# Side-chain substitutions in a nanobody designed against an antibiotic biosynthesis monooxygenase family protein

The target was an antibiotic biosynthesis monooxygenase family protein from Roseivirga, or possibly one domain of it: MSKEHIKEIVIYRIKPQRSKDFMEKGLPELRQIAKGFTGMVSHTTHQCVGQPELFIDVVEWESLHYAEEAAKQMDAKMKAGEAPNMIDTYEKTEFFNHFKIIH

The starting binder was a nanobody (VHH): DVQLVESGGGLVQAGGSLGLSCAASGTIWFFSIMGWYRQAPGKQREMVATSERSGGPEYADSAKGRFTISRDNAKNTVYLQMNSLKPEDTAVYYCNYKSLFGASPNGEYWGQGTQVTVSS

Computed backbone of the complex, before any changes:
Amino acid sequence: MSKEHIKEIVIYRIKPQRSKDFMEKGLPELRQIAKGFTGMVSHTTHQCVGQPELFIDVVEWESLHYAEEAAKQMDAKMKAGEAPNMIDTYEKTEFFNHFKIIH
Amino acid sequence: DVQLVESGGGLVQAGGSLGLSCAASGTIWFFSIMGWYRQAPGKQREMVATSERSGGPEYADSAKGRFTISRDNAKNTVYLQMNSLKPEDTAVYYCNYKSLFGASPNGEYWGQGTQVTVSS
Repeated sequence: MSKEHIKEIVIYRIKPQRSKDFMEKGLPELRQIAKGFTGMVSHTTHQCVGQPELFIDVVEWESLHYAEEAAKQMDAKMKAGEAPNMIDTYEKTEFFNHFKIIH
Repeated sequence: DVQLVESGGGLVQAGGSLGLSCAASGTIWFFSIMGWYRQAPGKQREMVATSERSGGPEYADSAKGRFTISRDNAKNTVYLQMNSLKPEDTAVYYCNYKSLFGASPNGEYWGQGTQVTVSS
């Protein structure tokens, strides 16, 4: 059994002048979906201090397998329209990757 | 796996218009980027236009105002409408798909390319 926790880093942009709508309506949709994910240790969302439309999500997973299974569930839920306000406000993915802890 | 099939290339006179399409099949993620790149003889491949599923399009400076990318998510198909074509637009146009999930090495795929030739 792998005991290697994984950090997931997603850096993304919200459409101009839509950050308040995202925080008030889109984020609750995402976090509700995330409640169903197995193996999630933590999930935090941060707004860039100098760029109100730029955000980072930091997720810790018990393993890469759980992150991959969650990605499949998120994909299905997005296609099913379960996060309409998040989709409406989302502009661009700047970065998305998974990292081992090496220290 | 993703397969990309481009169509719509051809010969057109300067000032004319041409529409390209690219149908993607296989495992297509909601968070993905599709786009068009081009490569003229003796030049490096360059971005022309890209589109995320829910975001706005991005264009190279050479395409702005003349080209329009659009995406039909139900058909996993991306289109490039090219207007006011110039001889310098002559190139092989490639469709590109990239998964934005980073759980594994880049899921980037390319089509075989379609020739666009703009005569003066």

Residues are numbered sequentially along each chain, without an antibody numbering scheme. The site combined a helical surface of the target (L64, E68, A71, K72, M74, D75, M78, K79, M86 and I87), the loop residue Y90, and strand residues E91, K92, T93, F96, N97 and H98. The nanobody's CDR1 lay against the helices, CDR2 followed the strand around K92, and CDR3 reached between helix and strand.

All structures and binding effects described here were computed, and none was measured. Each candidate was made from, and compared with, the best design so far, called the reference. Substitutions always refer to the nanobody.

## Candidate 1: E52M

E52 in CDR2 lay against target K92 and T93 and hydrogen-bonded to the T93 backbone. With methionine in its place, the modelled interaction became far weaker. M52 retained only the K92 contact, and nanobody E58 stopped packing against that lysine. The exposed strand backbone probably needed a polar partner, a role methionine fills poorly.

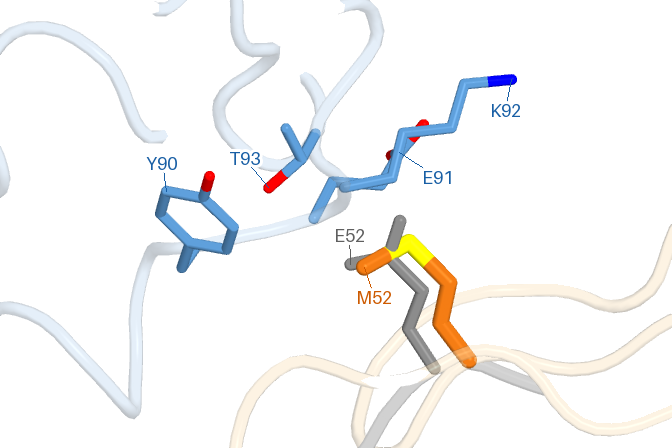
E52M beside target Y90 and E91 to T93, with the old side chain gray, the new one orange and target residues blue. Throughout, dashed lines are the polar contacts of just the one model drawn; the text goes by what most predictions agree on, which may be fewer bonds.

## Candidate 2: W29Y and L100P

W29 in CDR1 covered target A71, K72 and D75, while L100 in CDR3 rested on target T93. The double substitution underperformed in silico. Y29 reached only D75, P100 merely grazed T93 and F96, and nanobody E58 lost its packing against K92. Reduced coverage or proline's constraint on the loop could have been responsible.

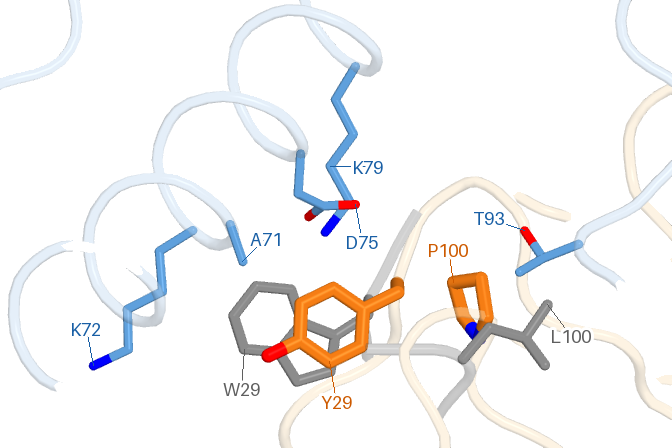
W29Y and L100P with target A71, K72, D75, K79 and T93.

## Candidate 3: F30S and G56D

F30 in CDR1 nestled against target M78, K79 and I87, with its backbone hydrogen-bonded to D75. The backbone of G56 in CDR2 bonded to target E91. This candidate fell far behind in silico, and no reliable binding arrangement emerged. Serine removed a large nonpolar surface and aspartate put negative charge near E91, either of which may have been costly.

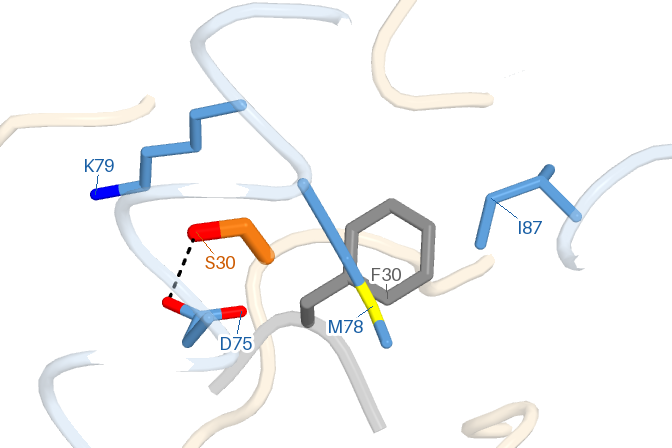
F30S with target D75, M78, K79 and I87.

## Candidate 4: F30S and F101V

Here serine at position 30 was paired with valine in place of F101, the CDR3 ring touching target A71 and F96. The modelled interaction was much weaker, and the nanobody could not be placed with confidence. F30S recurred in this and the preceding result, casting suspicion on it, although it was not tested alone.

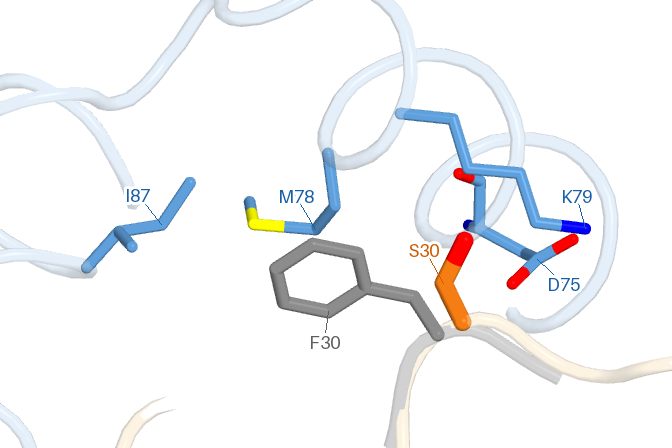
F30S, laid onto the earlier pose, with target D75, M78, K79 and I87.

## Candidate 5: F31L and A103K

F31 in CDR1 sat against target M78, M86 and Y90, and the backbone of A103 in CDR3 bonded to target H98. Changing both weakened the modelled interaction. L31 kept M78 and Y90 but missed M86, while K103 found no stable partner. Leucine may have underfilled the hydrophobic patch, but its effect could not be separated from that of lysine.

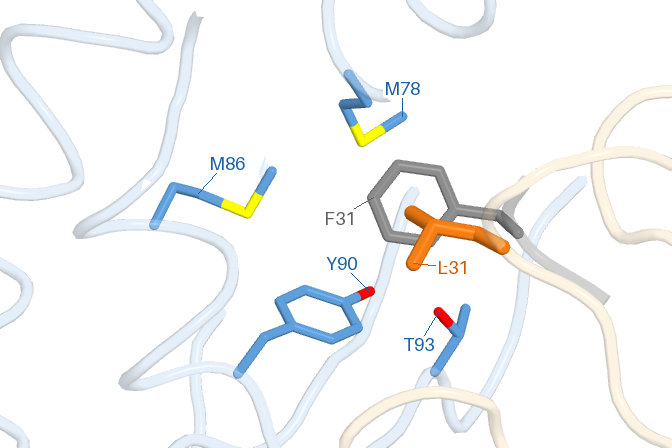
F31L with target M78, M86, Y90 and T93.

## Candidate 6: F30N and F101Q

Amides replaced the rings that met target M78, K79 and I87 (F30) and target A71 and F96 (F101). The result underperformed by a wide margin in silico. The nanobody adopted a different pose, with N30 touching N97 and hydrogen-bonding to H98, and Q101 against T93 and F96. Polar groups apparently could not sustain the original, largely hydrophobic fit.

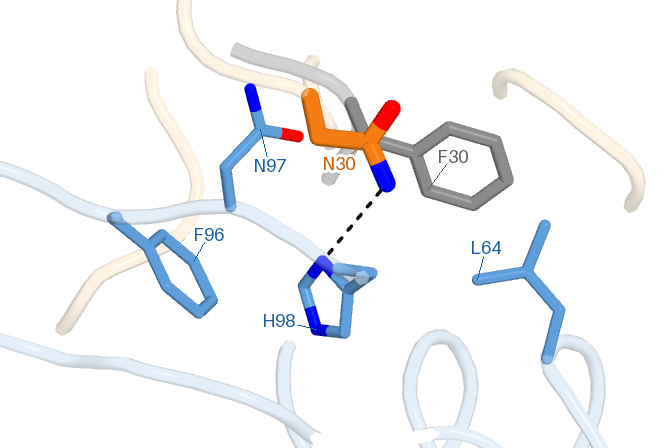
F30N, with the old binder laid onto the new pose, near target L64, F96, N97 and H98.

## Candidate 7: E52Q

The glutamate beside target K92 and T93 was exchanged for its neutral amide. The modelled interaction grew stronger, and this candidate became the reference. Q52 kept the K92 contact and the hydrogen bond to the T93 backbone, although nanobody E58 no longer packed against K92. Unlike methionine, glutamine preserved the polar link, and it probably cost less to desolvate than glutamate.

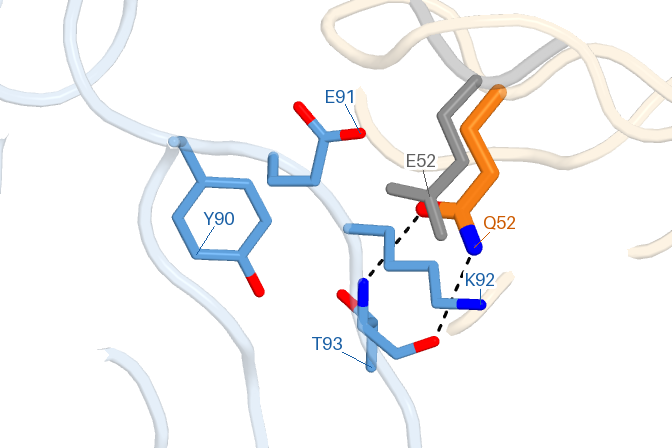
E52Q with target Y90, E91, K92 and T93.

## Candidate 8: F31A, G56Y and L100I

In the new reference, F31 contacted target M78, M86 and Y90, G56 brushed E91, and L100 lightly touched T93 and F96. The three substitutions made the modelled interaction far weaker. Y56 leaned on E91 and K92, and I100 on T93, but A31 offered only a backbone bond to D75. Nanobody F101 also lost contact with target E68 and H98. Vacating the hydrophobic patch plausibly outweighed the added contacts.

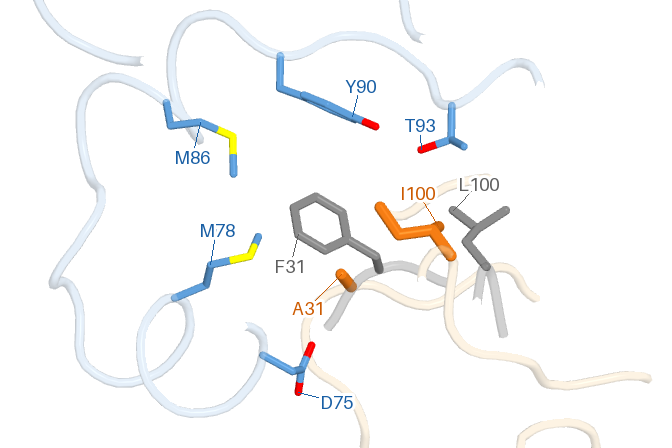
F31A and L100I with target D75, M78, M86, Y90 and T93.

## Candidate 9: F30Y

This substitution added a hydroxyl to the ring lying against target M78, K79 and I87. It underperformed the reference in silico. Y30 kept the same neighbours and the backbone bond to D75, so the contacts did not explain the decline.

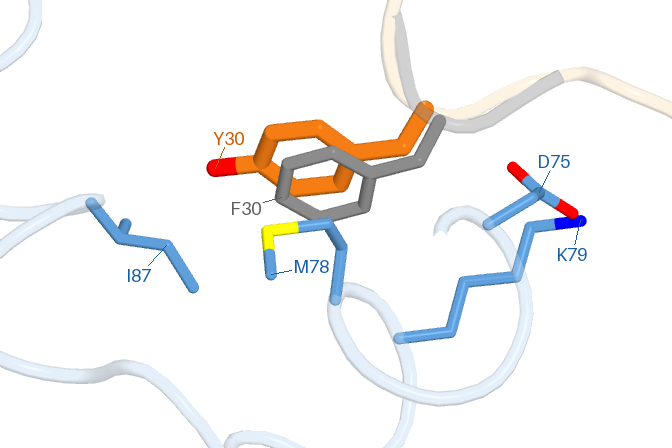
F30Y with target D75, M78, K79 and I87.

## Candidate 10: Q52L and G55L

Q52 touched target K92 and bonded to the T93 backbone, while G55 shared a backbone-to-backbone hydrogen bond with target E91. Leucines at both positions left the modelled interaction much weaker, with no dependable pose. L52 could not make the side-chain hydrogen bond, and L55 may have strained a turn suited to glycine.

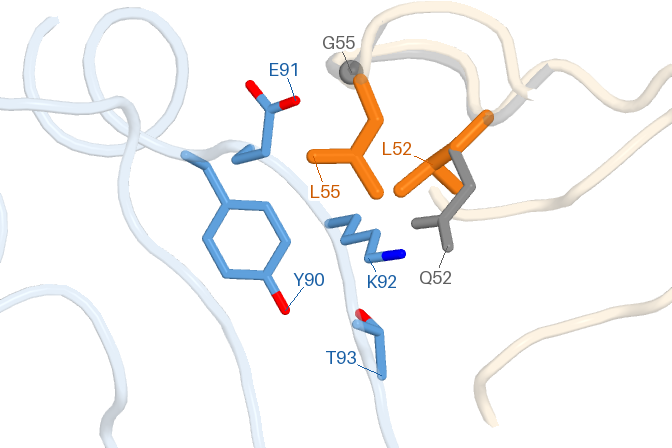
Q52L and G55L, laid onto the earlier pose, with target Y90, E91, K92 and T93.

## Candidate 11: A103V

In the reference, A103 fitted against target L64 and H98. Enlarging it to valine weakened the modelled interaction. V103 lost those partners and only skimmed F96. As with lysine earlier, the larger side chain sat poorly, suggesting limited room here.

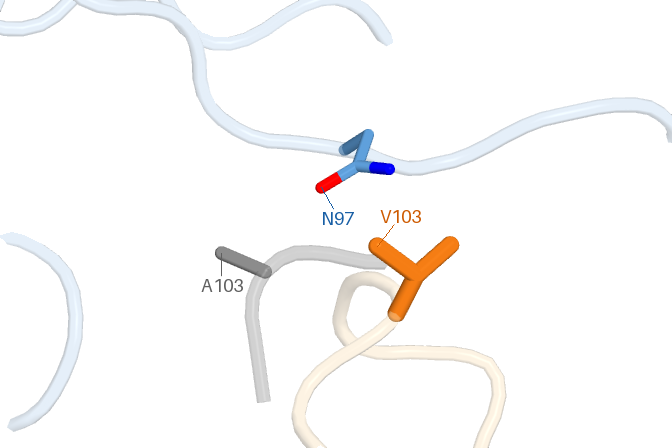
A103V, with the old binder laid onto the new pose, near target N97.

## Candidate 12: S54V, F101M and G102I

S54 in CDR2 lay loosely near target K15, I87, Y90 and E91. F101 contacted target A67, E68, A71, F96 and H98, and G102 grazed F96, N97 and H98. The candidate performed about as well as the reference in silico and was not retained. V54 settled against I87 and Y90, M101 against A71, M74 and D75, and I102 against E68. New helical contacts seemed to offset those given up on the strand.

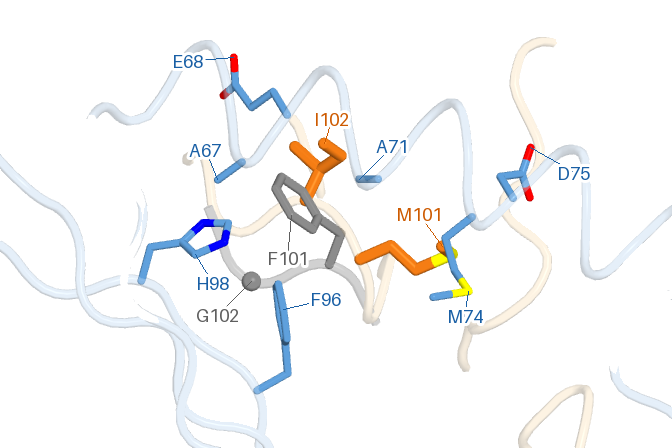
F101M and G102I with target A67, E68, A71, M74, D75, F96 and H98.

## Candidate 13: F30Y and G56S

Tyrosine again replaced the ring beside target M78, K79 and I87, now with serine in place of the glycine that brushed target E91. The pair outperformed the reference in silico, and both were carried forward. Y30 preserved the earlier contacts, while S56 lightly touched E91 and K92. Because F30Y alone had been unfavorable, the gain appeared to depend on G56S. Serine may have steadied the loop, but its faint contacts left the reason uncertain.

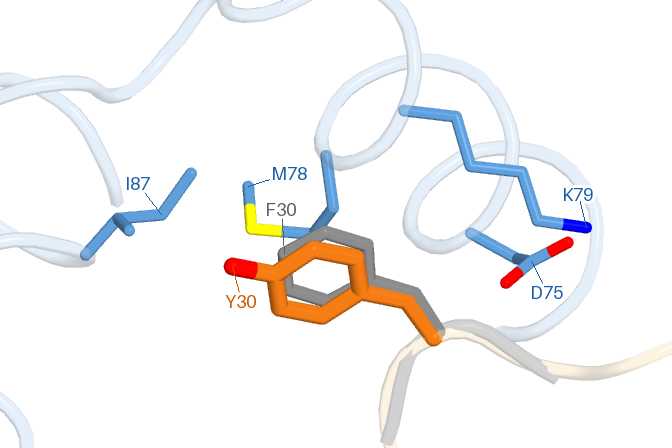
F30Y with target D75, M78, K79 and I87.

## Candidate 14: W29S, S56D and F101L

W29 spanned target A71, K72 and D75, S56 lay near E91 and K92, and F101 met A71 and F96. Substituting all three gave a weaker modelled interaction. S29 only grazed D75 and K79, L101 moved to D75, and the D56 backbone bonded to K92. Nanobody A103 gained contact with target E68, but G55 lost its bond to E91 and E58 approached the like-charged target E94. Lost aromatic surface and charge repulsion were both possible causes.

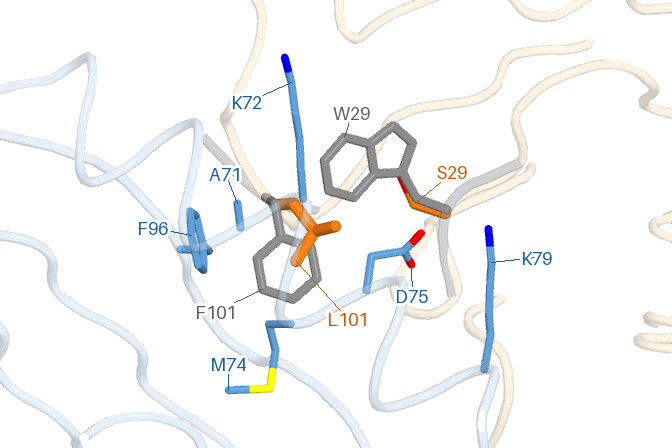
F101L and W29S with target A71, K72, M74, D75, K79 and F96.

## Candidate 15: F31A

F31, then resting on target M78 and Y90, was shortened to alanine with no other substitution. The modelled interaction weakened sharply. A31 made only a backbone bond to D75, and the pose shifted, separating nanobody I28 from target K79, Y30 from I87 and Q52 from K92. New contacts from L100 to Y90 and T93, and from F101 to M74, did not compensate. The ring therefore seemed to anchor the surrounding interface.

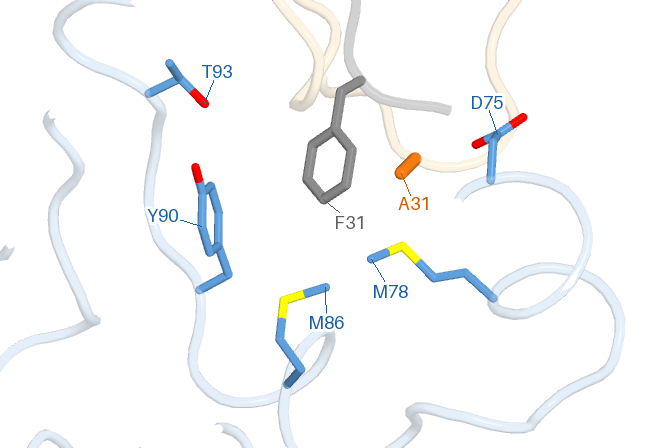
F31A with target D75, M78, M86, Y90 and T93.

## Candidate 16: Y30F and F101M

Y30, against target M78, K79 and I87, reverted to phenylalanine, and methionine replaced the F101 ring beside A71 and F96. The modelled interaction was essentially unchanged, so the reference stayed. F30 reproduced the tyrosine's contacts and M101 turned to M74. Both seemed tolerated, although opposing effects could have cancelled.

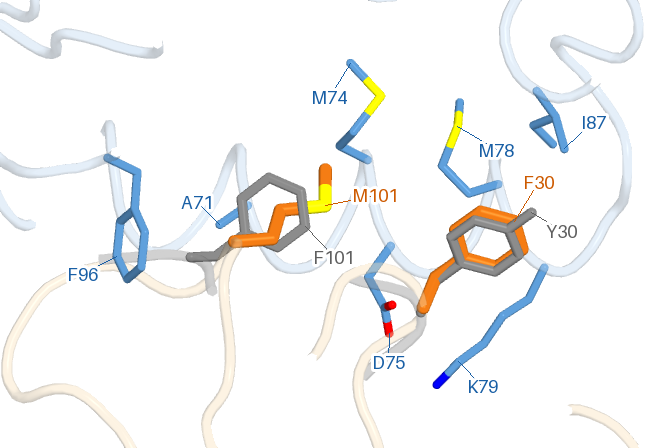
Y30F and F101M with target A71, M74, D75, M78, K79, I87 and F96.

## Candidate 17: Q52E and G102I

Q52 contacted target K92 and T93 and bonded to the T93 backbone, while G102 skimmed F96 and H98. This pair greatly underperformed in silico. E52 kept the hydrogen bond and the K92 contact, and I102 only brushed F96. Nanobody S54 and G55 lost their bonds to the target E91 backbone, although S56 gained a bond to E91 and L100 a contact with T93. The result agreed with the earlier preference for glutamine, but isoleucine may have contributed.

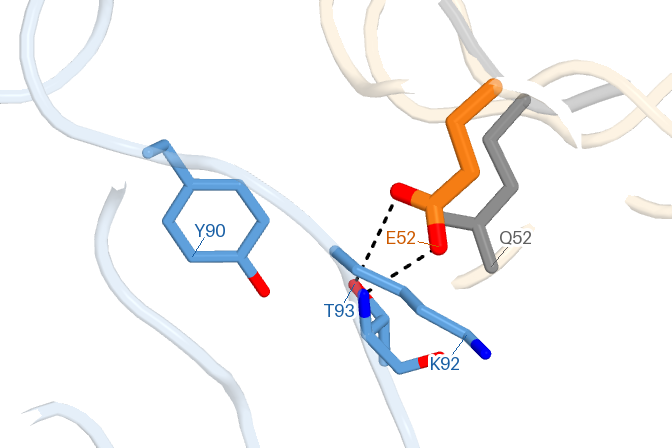
Q52E with target Y90, K92 and T93.

## Candidate 18: F31V, L100R and F101Y

F31 lay on target M78 and Y90, L100 lightly touched T93 and F96, and F101 contacted A71 and F96. After these substitutions the modelled interaction was far weaker, and no credible pose was found. Shrinking position 31 was a likely cause, given the result with alanine, though the added charge and hydroxyl in CDR3 may also have interfered.

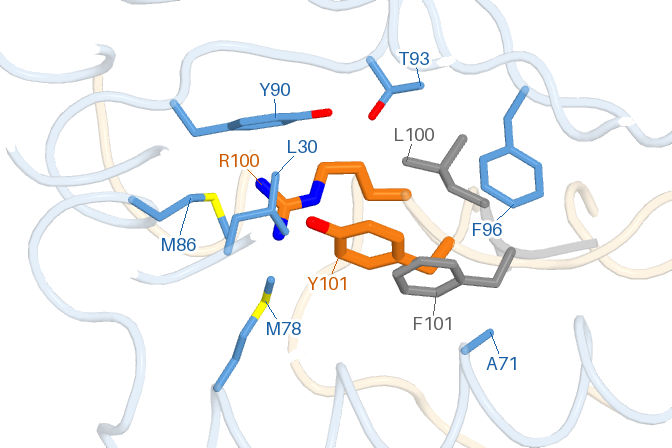
F101Y and L100R with target L30, A71, M78, M86, Y90, T93 and F96.

## Candidate 19: W29F, F101M and G102I

W29 covered target A71, K72 and D75, F101 met A71 and F96, and G102 grazed F96 and H98. Together the substitutions strengthened the modelled interaction, and the candidate became the reference. F29 kept the tryptophan's partners, M101 lay along A71, M74, D75 and M78, and I102 contacted E68, A71 and K72.

Elsewhere, nanobody L100 gained contact with target T93, A103 gained F96, and N106 hydrogen-bonded to E68. Y30 lost its contact with K79, and S54 and G55 lost bonds to the Y90 and E91 backbones, respectively. Fuller coverage of the helix probably helped. M101 and I102 had brought no gain alongside S54V, so the benefit may have depended on context, and no single substitution could be credited.

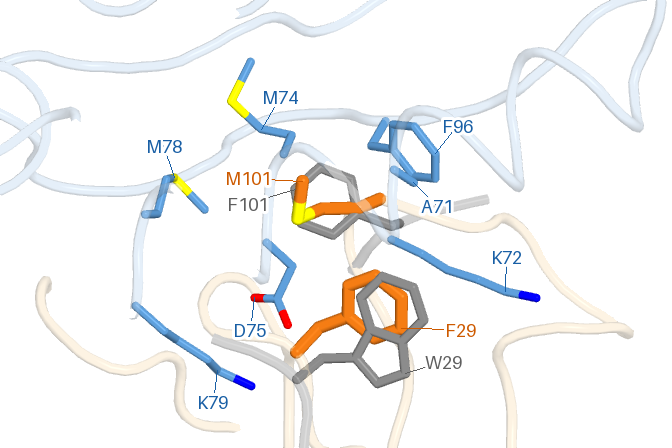
F101M and W29F with target A71, K72, M74, D75, M78, K79 and F96.

## The resulting design and the target's preferences

Candidate 19 was the best overall, carrying W29F, F30Y, E52Q, G56S, F101M and G102I. It far outperformed the starting nanobody in silico, and its interface was predicted with confidence.

Its sequence was: DVQLVESGGGLVQAGGSLGLSCAASGTIFYFSIMGWYRQAPGKQREMVATSQRSGSPEYADSAKGRFTISRDNAKNTVYLQMNSLKPEDTAVYYCNYKSLMIASPNGEYWGQGTQVTVSS

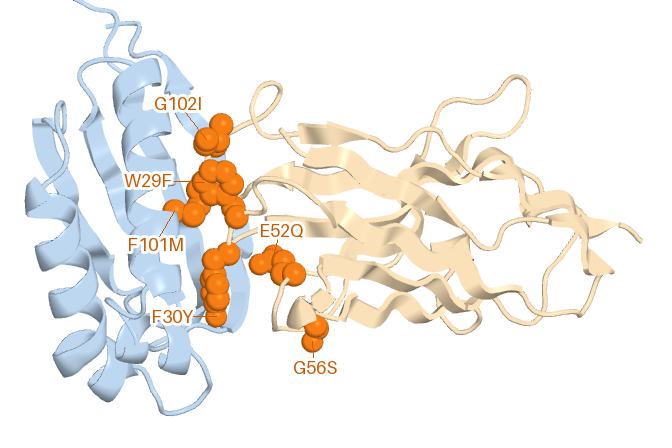
The final complex, with the target pale blue, the binder pale orange and side chains that differ from the start as orange spheres.

The predictions favored an aromatic CDR1 against the target's helices. Nanobody F31, over target M78, M86 and Y90, had the clearest support, since every candidate with a smaller residue there underperformed. Position 30 accepted phenylalanine or tyrosine beside target I87, and position 29 phenylalanine or tryptophan over A71, K72 and D75. Backbone hydrogen bonds from this loop to target D75 and K79 accompanied the packing.

Along the strand, the predictions favored neutral polar side chains: glutamine at nanobody position 52, bonding to the target T93 backbone, and serine at 56, with E58 retaining a salt bridge to target K92. In CDR3 they favored methionine and isoleucine at 101 and 102, in combination with F29, to cover the helix from target E68 to M78. Alanine suited position 103, beside target F96, N97 and H98.

The predictions argued against shrinking position 31, replacing Q52 with an acidic or hydrophobic residue, and enlarging A103. Small polar residues at 29 or 30 and aspartate at 56 also appeared best avoided, although they were tested only in combinations.